Nanobody variants against UPF0102 protein DLM53_10240

The target was UPF0102 protein DLM53_10240: MSRAAAGNEGERAAAQYLLARGYHILERNFRCAGAEVDLIALDGATLVFIEVKLRRSLARGAPIEAVTPAKQLRVRRAAQVYLSYSGRIFQHIRFDVVSVMKSAKGPDITHLKAAFATT

The starting nanobody, numbered sequentially along its chain, was: DVQLVESGGGLVQPGGSLRLSCAASGFIRGIVVMGWFRQAPGKEREFIGSIRLSDGKTFYAVSEKGRFTISRDNSKNTLYLQMNSLRPEDTAVYYCAALQIFLLDPFIYWGQGTLVTVSS

Predicted structure:
Amino acid sequence: MSRAAAGNEGERAAAQYLLARGYHILERNFRCAGAEVDLIALDGATLVFIEVKLRRSLARGAPIEAVTPAKQLRVRRAAQVYLSYSGRIFQHIRFDVVSVMKSAKGPDITHLKAAFATT
Amino acid sequence: DVQLVESGGGLVQPGGSLRLSCAASGFIRGIVVMGWFRQAPGKEREFIGSIRLSDGKTFYAVSEKGRFTISRDNSKNTLYLQMNSLRPEDTAVYYCAALQIFLLDPFIYWGQGTLVTVSS
Repeated sequence: MSRAAAGNEGERAAAQYLLARGYHILERNFRCAGAEVDLIALDGATLVFIEVKLRRSLARGAPIEAVTPAKQLRVRRAAQVYLSYSGRIFQHIRFDVVSVMKSAKGPDITHLKAAFATT
Repeated sequence: DVQLVESGGGLVQPGGSLRLSCAASGFIRGIVVMGWFRQAPGKEREFIGSIRLSDGKTFYAVSEKGRFTISRDNSKNTLYLQMNSLRPEDTAVYYCAALQIFLLDPFIYWGQGTLVTVSS
């Protein structure tokens, strides 16, 4: 399986996980110059920007790595771009990480709400 | 800081019309969207609609059925909400809001609210 195909499966697993928990997916793979985020969703009235991390099965049990400052900046830029063009005002904004690890029983998901600060 | 001041609320009979205004002042650089919300007693604040300042395009909540119209004047300092065919369920405090993006950070500013009461 190519890296791109594995990444797509991880993002789909994250999206399915979120949908099952009542999130409304607004965007997938939102990208522009200097800005990217894997998923944009609503958790009720909260706009959530979600970074999906794919973990190797051999790293099972390892702590979820923090999002680097460089990646945080790219996600913040994606939020700025999305908010500027969406035409809506959202009362609450949150940045999450969803970690996906494949297992024999399907994907093993860890969802870190508010994984890094909005400002 | 941005200051938003709503006006135009009041008592109106069912079927009536009302025009709300929102004057923006202060440090308005970087405001990218302005919009209207409302909050009925005991309910969460509800999005009505907004206008994107870059191109003037308006956006309305899915539940909105075309009785309300958002506009702004050429000065870009005043936002309007025209409300037609008003019903008792439109009774709420109406809030103006502005989204400012400054140095990549979003800031949301709210007015004090203006009460609209629709009753006979």

All structures and effects on binding were computed with a model, not measured.

The first mutant, I108V, shortened a CDR3 isoleucine that lay against target I89 and Q91. The predicted call was no effect on binding, and the starting design remained the parent sequence. Valine still reached I89 but not Q91, and binder F37 also lost touch with Q91. These contacts apparently contributed little.

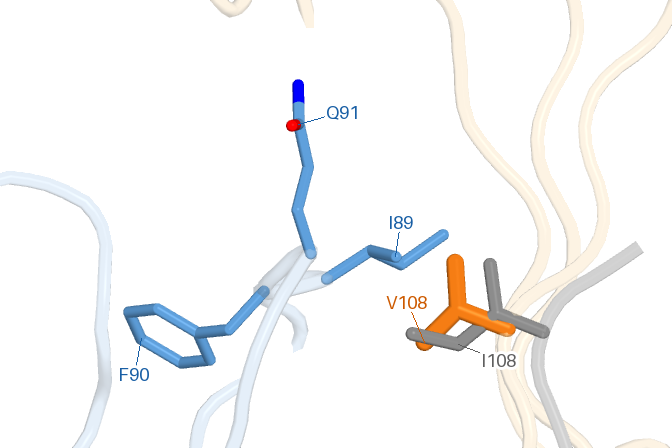
I108V, with the old side chain in gray, the new one in orange, and target I89, F90 and Q91 in blue. These views use one predicted model apiece and draw its polar contacts as dashes; the description keeps to bonds found in a majority of the models.

V33F enlarged a CDR1 valine that rested on target loop residues G87 and I89. After this substitution the binder showed a predicted gain in affinity, and the mutant became the parent sequence. The ring kept both contacts and extended to S84 on the target helix. Binder A97 met target I89 and binder I108 met target I93, while binder R52 lost its hydrogen bond to the target Y85 backbone. Fuller coverage of the junction between helix and loop may have helped in this background.

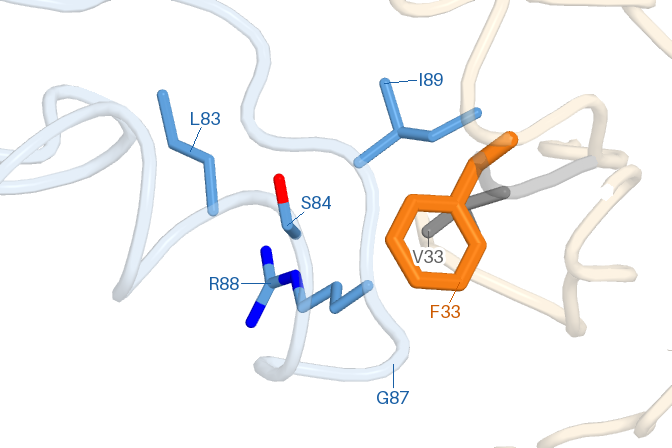
V33F beside target L83, S84, G87, R88 and I89.

F33I exchanged that ring, which spanned target S84, G87 and I89, for a branched aliphatic side chain. When it was applied, predicted binding went down, so F33 stayed. Isoleucine behaved much like the original valine: it touched only G87 and I89, the bond from binder R52 to target Y85 returned, and binder I108 left target I93. Reach seemed to matter here beyond hydrophobicity alone.

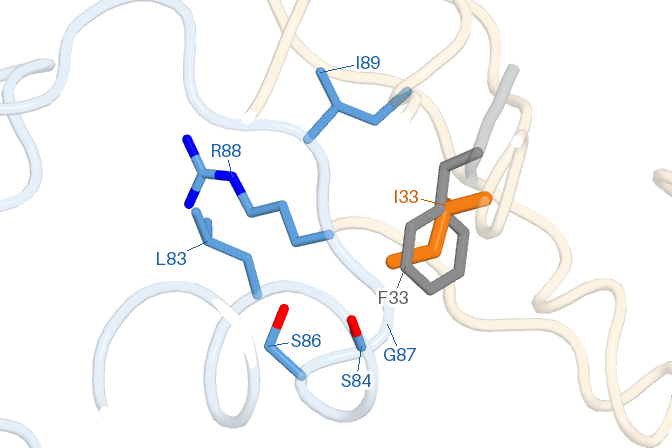
F33I with target L83, S84 and S86 through I89.

V32I added a methyl group to a CDR1 residue that only grazed target S84. Introduced into the parent sequence, it produced no net change in modelled binding and was not kept. Isoleucine settled more fully against S84, while binder L104 lost contact with target Q80. Extra packing against a small polar side chain probably offered little.

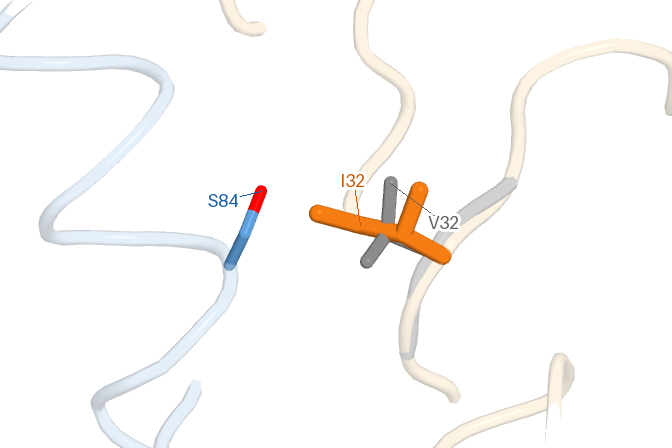
V32I next to target S84.

F59D put a carboxylate in place of the CDR2 phenylalanine that covered target G87. Under this substitution, predicted affinity moved sharply downward, and F59 was retained. The model could not place the mutant reliably, so its contacts could not be read. Glycine leaves its backbone open to a flat ring, and a short, charged aspartate would be expected to make a poor cover.

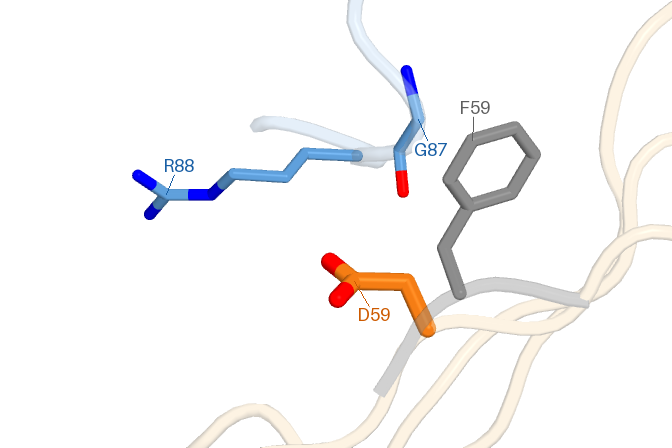
F59D near target G87 and R88.

I108R brought a long, charged side chain to the CDR3 position that by then touched target Q91 and I93. Computed binding afterward was far weaker, and the parent sequence stood. No dependable bound structure emerged. Since valine had been tolerated, the site probably accepted some variation among compact hydrophobic residues but not the bulk or charge of arginine.

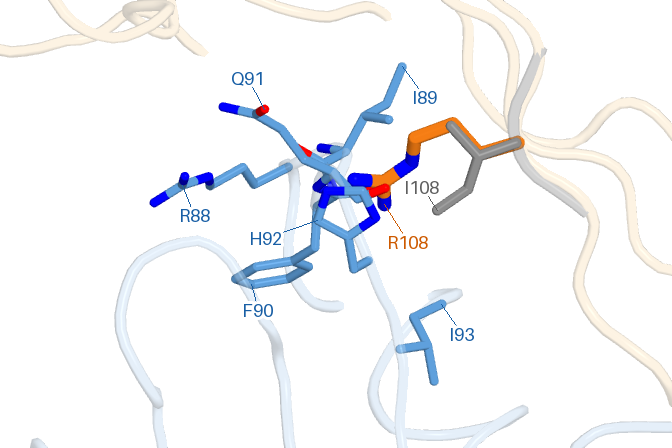
I108R laid onto the earlier design's pose, with target R88 through I93.

G35S gave a side chain to a CDR1 glycine in marginal contact with target I89. The predicted call was a large reduction in binding, so glycine stayed. The mutant's position on the target was too uncertain to explain the loss through contacts. Even a small side chain might have crowded the space for target I89 or disturbed the nanobody's own packing.

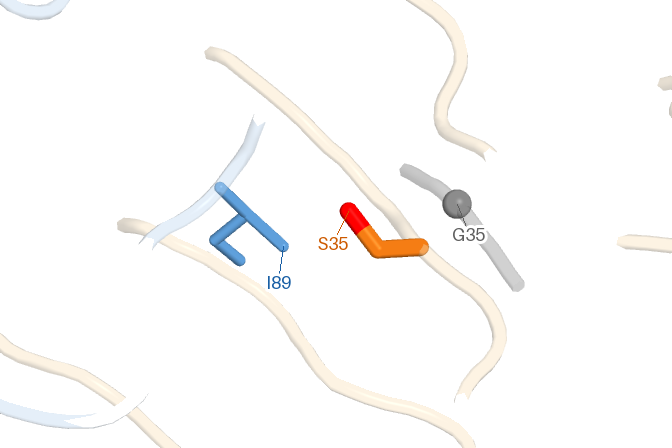
G35S beside target I89.

D105G removed a CDR3 aspartate that formed a salt bridge with target R76 and lay against T118 and T119. After the change, the binder showed predicted parity with the parent sequence, which was left as it was. The backbones of binder G105 and L103 hydrogen-bonded to target Q80. Meanwhile, binder L104 came away from target R77 and Q80, and binder R45 lost its backbone bond to target Q91. Either the new bonds compensated or the salt bridge was worth little, as is common for solvent-exposed charge pairs.

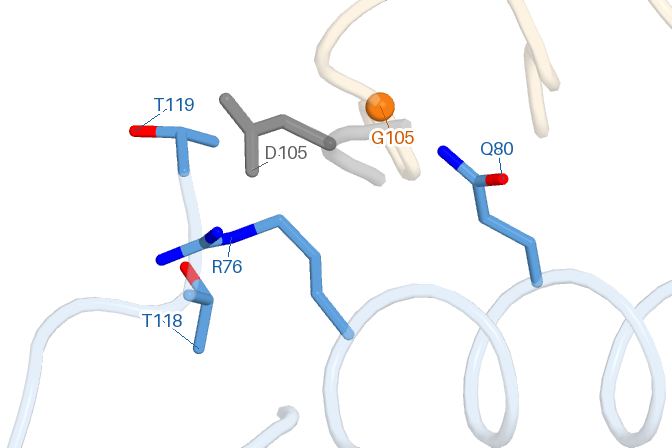
D105G with target R76, Q80, T118 and T119.

P106I replaced a CDR3 proline seated on target L83 and I93. With isoleucine in place, predicted binding went up, and the substitution joined V33F in the parent sequence. I106 lay against L83 and made a backbone-to-backbone hydrogen bond with target T118, although binder L104 lost target R77 and Q80 and binder I108 lost target Q91. Proline has no amide hydrogen and restricts the chain, so replacing it plausibly allowed the backbone pairing while preserving a hydrophobic side chain.

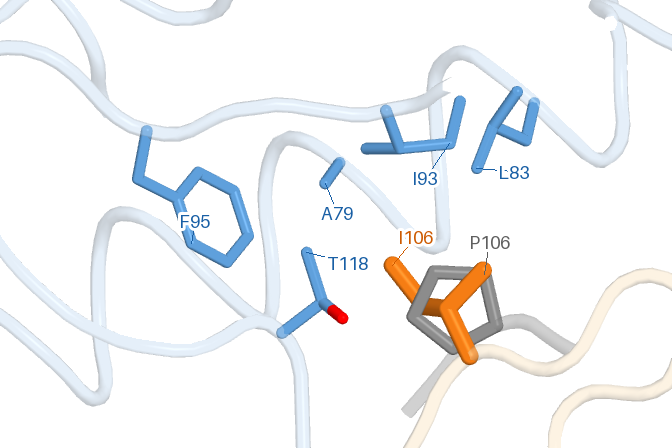
P106I among target A79, L83, I93, F95 and T118.

I106R placed a charge where isoleucine had touched target L83 and paired with the T118 backbone. Introduced into the parent sequence, it produced a large loss in predicted binding and was dropped. Arginine gave up both interactions, instead bonding to the target F90 backbone and leaning on I93. Contacts around target I89 and Q91 were reshuffled, and binder D105 left target T119. The likely cost was forcing a charged group onto a hydrophobic patch.

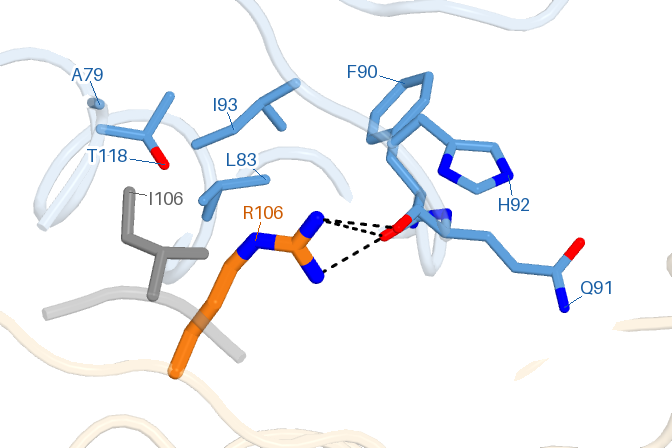
I106R with target A79, L83, F90 through I93, and T118.

S50Q lengthened a CDR2 serine that hydrogen-bonded to the backbone of target G87. Under this substitution, modelled affinity moved far downward, so S50 remained. Glutamine bonded to the backbones of target G87 and I89 and pressed against R88 and I89. However, binder F33 lost target S84, binder F59 lost target G87, and binder R45 lost its bond to target Q91. The longer side chain seemed to gain its own contacts by displacing the surrounding ones.

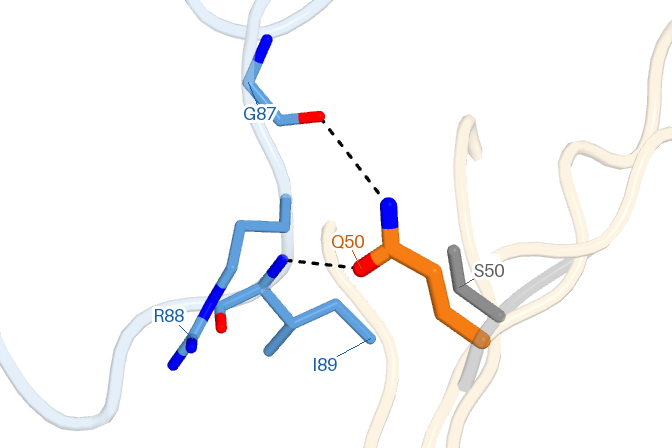
S50Q beside target G87, R88 and I89.

I106Q put a neutral polar residue at the CDR3 position that contacted target L83 and the T118 backbone. Predicted binding after this change was much weaker, and isoleucine was kept. Glutamine still touched L83 and bonded to the backbone of T118, but the pairing between the two main chains was gone. Binder A97, F107 and I108 also lost target I89, T119 and I93, respectively. Together with the arginine result, this suggested that polarity suited the site poorly even without a charge.

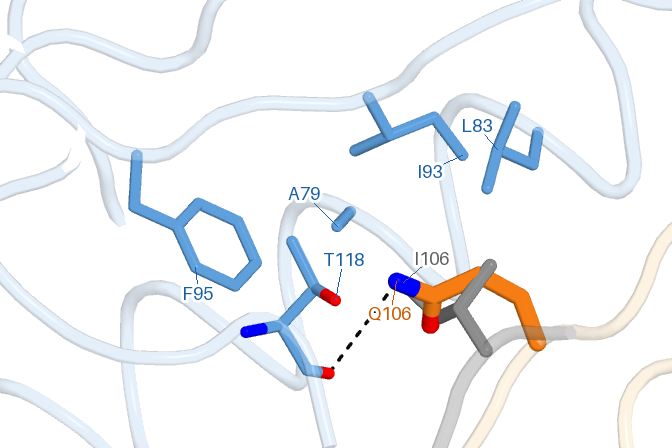
I106Q among target A79, L83, I93, F95 and T118.

A98M enlarged a CDR3 alanine that only brushed target I89. The predicted call was enhanced binding, and M98 was carried forward with F33 and I106. Methionine itself was hardly in contact with I89 either, so the changes lay elsewhere: binder R52 bonded to the target S84 backbone, binder I101 reached target L83, and the backbone of binder L104 bonded to target R76. The effect was probably indirect, perhaps through packing within the nanobody that repositioned its loops.

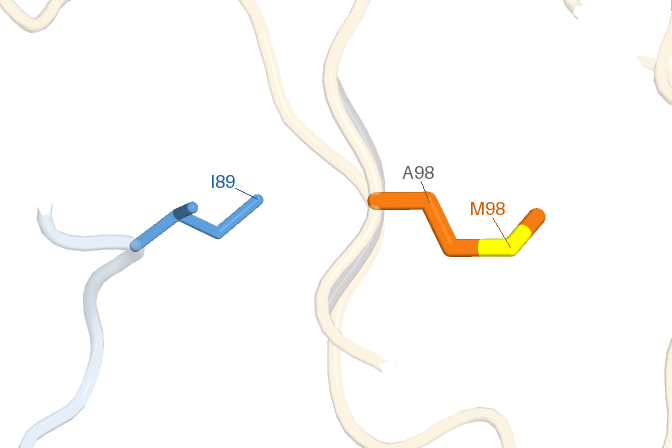
A98M near target I89.

L104N replaced a CDR3 leucine that lay along target helix residues L73, R76, R77 and Q80 and bonded to R76 through its backbone. After the substitution, the binder showed a predicted loss in affinity, and leucine stayed. Asparagine kept L73 and hydrogen-bonded to Q80 but covered less of the helix. Binder R52, I101 and I106 also lost their interactions with target S84, L83 and I93, respectively. Leucine likely fitted better because the stems of arginine and glutamine offer a nonpolar surface.

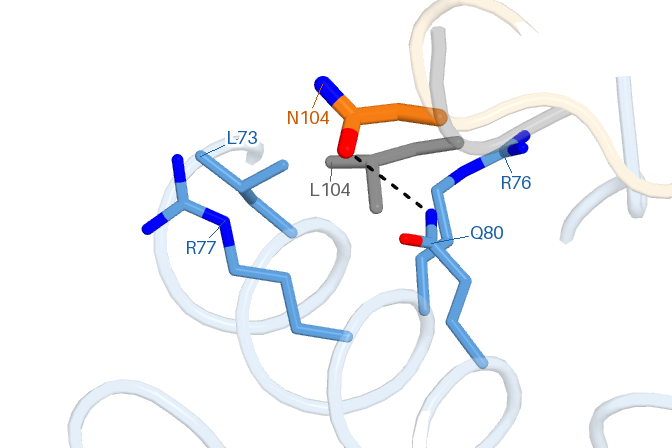
L104N with target L73, R76, R77 and Q80.

F33V restored the original CDR1 valine where phenylalanine touched target S84, G87 and I89. When it was applied to this later parent sequence, predicted binding stayed flat, and F33 was retained. Valine held only I89, binder V32 left target S84, and binder L104 lost its bond to target R76. In exchange, binder I31 met target Q80 and S84, and binder F59 met target S86. The ring's earlier advantage thus appeared to depend on context, with neighbors able to compensate once I106 and M98 were both present.

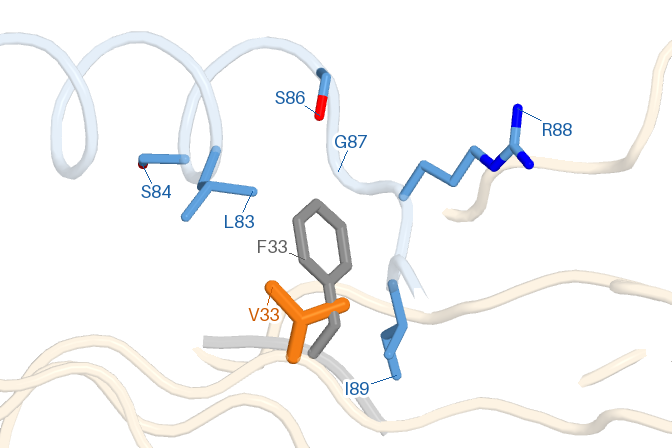
F33V with target L83, S84 and S86 through I89.

I106F put an aromatic ring where isoleucine now touched target L83 and I93 and paired with T118. Introduced into the parent sequence, it produced no net change in computed binding and was not adopted. Phenylalanine preserved those interactions and also reached target R76, A79, Q80 and F95. The site evidently had room, but a hydrophobic side chain with the backbone bond intact may already have supplied most of the benefit.

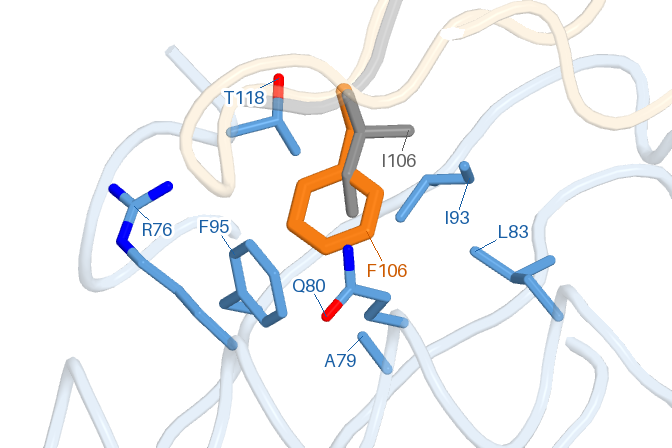
I106F among target R76, A79, Q80, L83, I93, F95 and T118.

M34L altered a CDR1 methionine that scarcely reached target I89. Under this substitution, predicted affinity did not move, and the parent sequence was unchanged. Leucine was just as peripheral. Binder F47 and S50 picked up target I89 and binder I31 picked up target Q80, while binder V32 lost target S84 and binder L104 lost its bond to target R76. This looked like a conservative exchange whose small rearrangements balanced out.

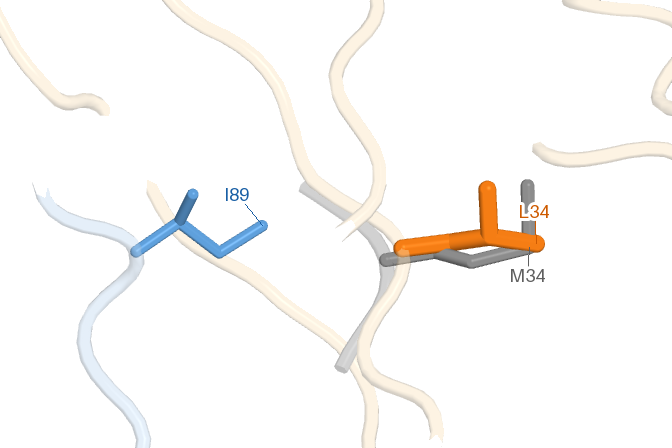
M34L near target I89.

The best design overall was V33F+A98M+P106I, predicted to bind far better than the start and modelled with a confident interface: DVQLVESGGGLVQPGGSLRLSCAASGFIRGIVFMGWFRQAPGKEREFIGSIRLSDGKTFYAVSEKGRFTISRDNSKNTLYLQMNSLRPEDTAVYYCAMLQIFLLDIFIYWGQGTLVTVSS

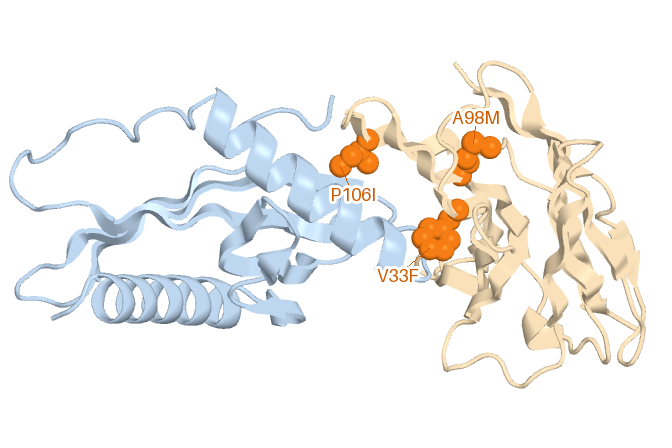
The whole final complex, with the target in pale blue, the binder in pale orange, and the side chains that differ from the start as orange spheres.

The predictions favored a binder that fitted closely around the target loop from G87 to Q91. On the binder, that meant an aromatic residue at 59 over target G87, a small hydrogen-bonding residue at 50, and glycine at 35 near target I89. Binder framework residues F37, R45, F47 and W110 lined the same loop but were never varied. Phenylalanine at binder position 33 was favored early, though valine matched it later, and methionine was preferred to alanine at 98, probably as internal support.

Across the target's helix, neighboring strand and C-terminal tail, the predictions favored a hydrophobic CDR3. The preferred binder residues were leucine at 104 along the helix, isoleucine or phenylalanine at 106 on target L83 and I93 with its backbone paired to target T118, and a compact aliphatic residue at 108. Binder positions 32 and 34 tolerated conservative changes, and the salt bridge from 105 was dispensable. The changes to avoid, on these predictions, were polar or charged side chains at binder positions 59, 104, 106 and 108 and added bulk at 35 or 50, even where the new residue offered another hydrogen bond.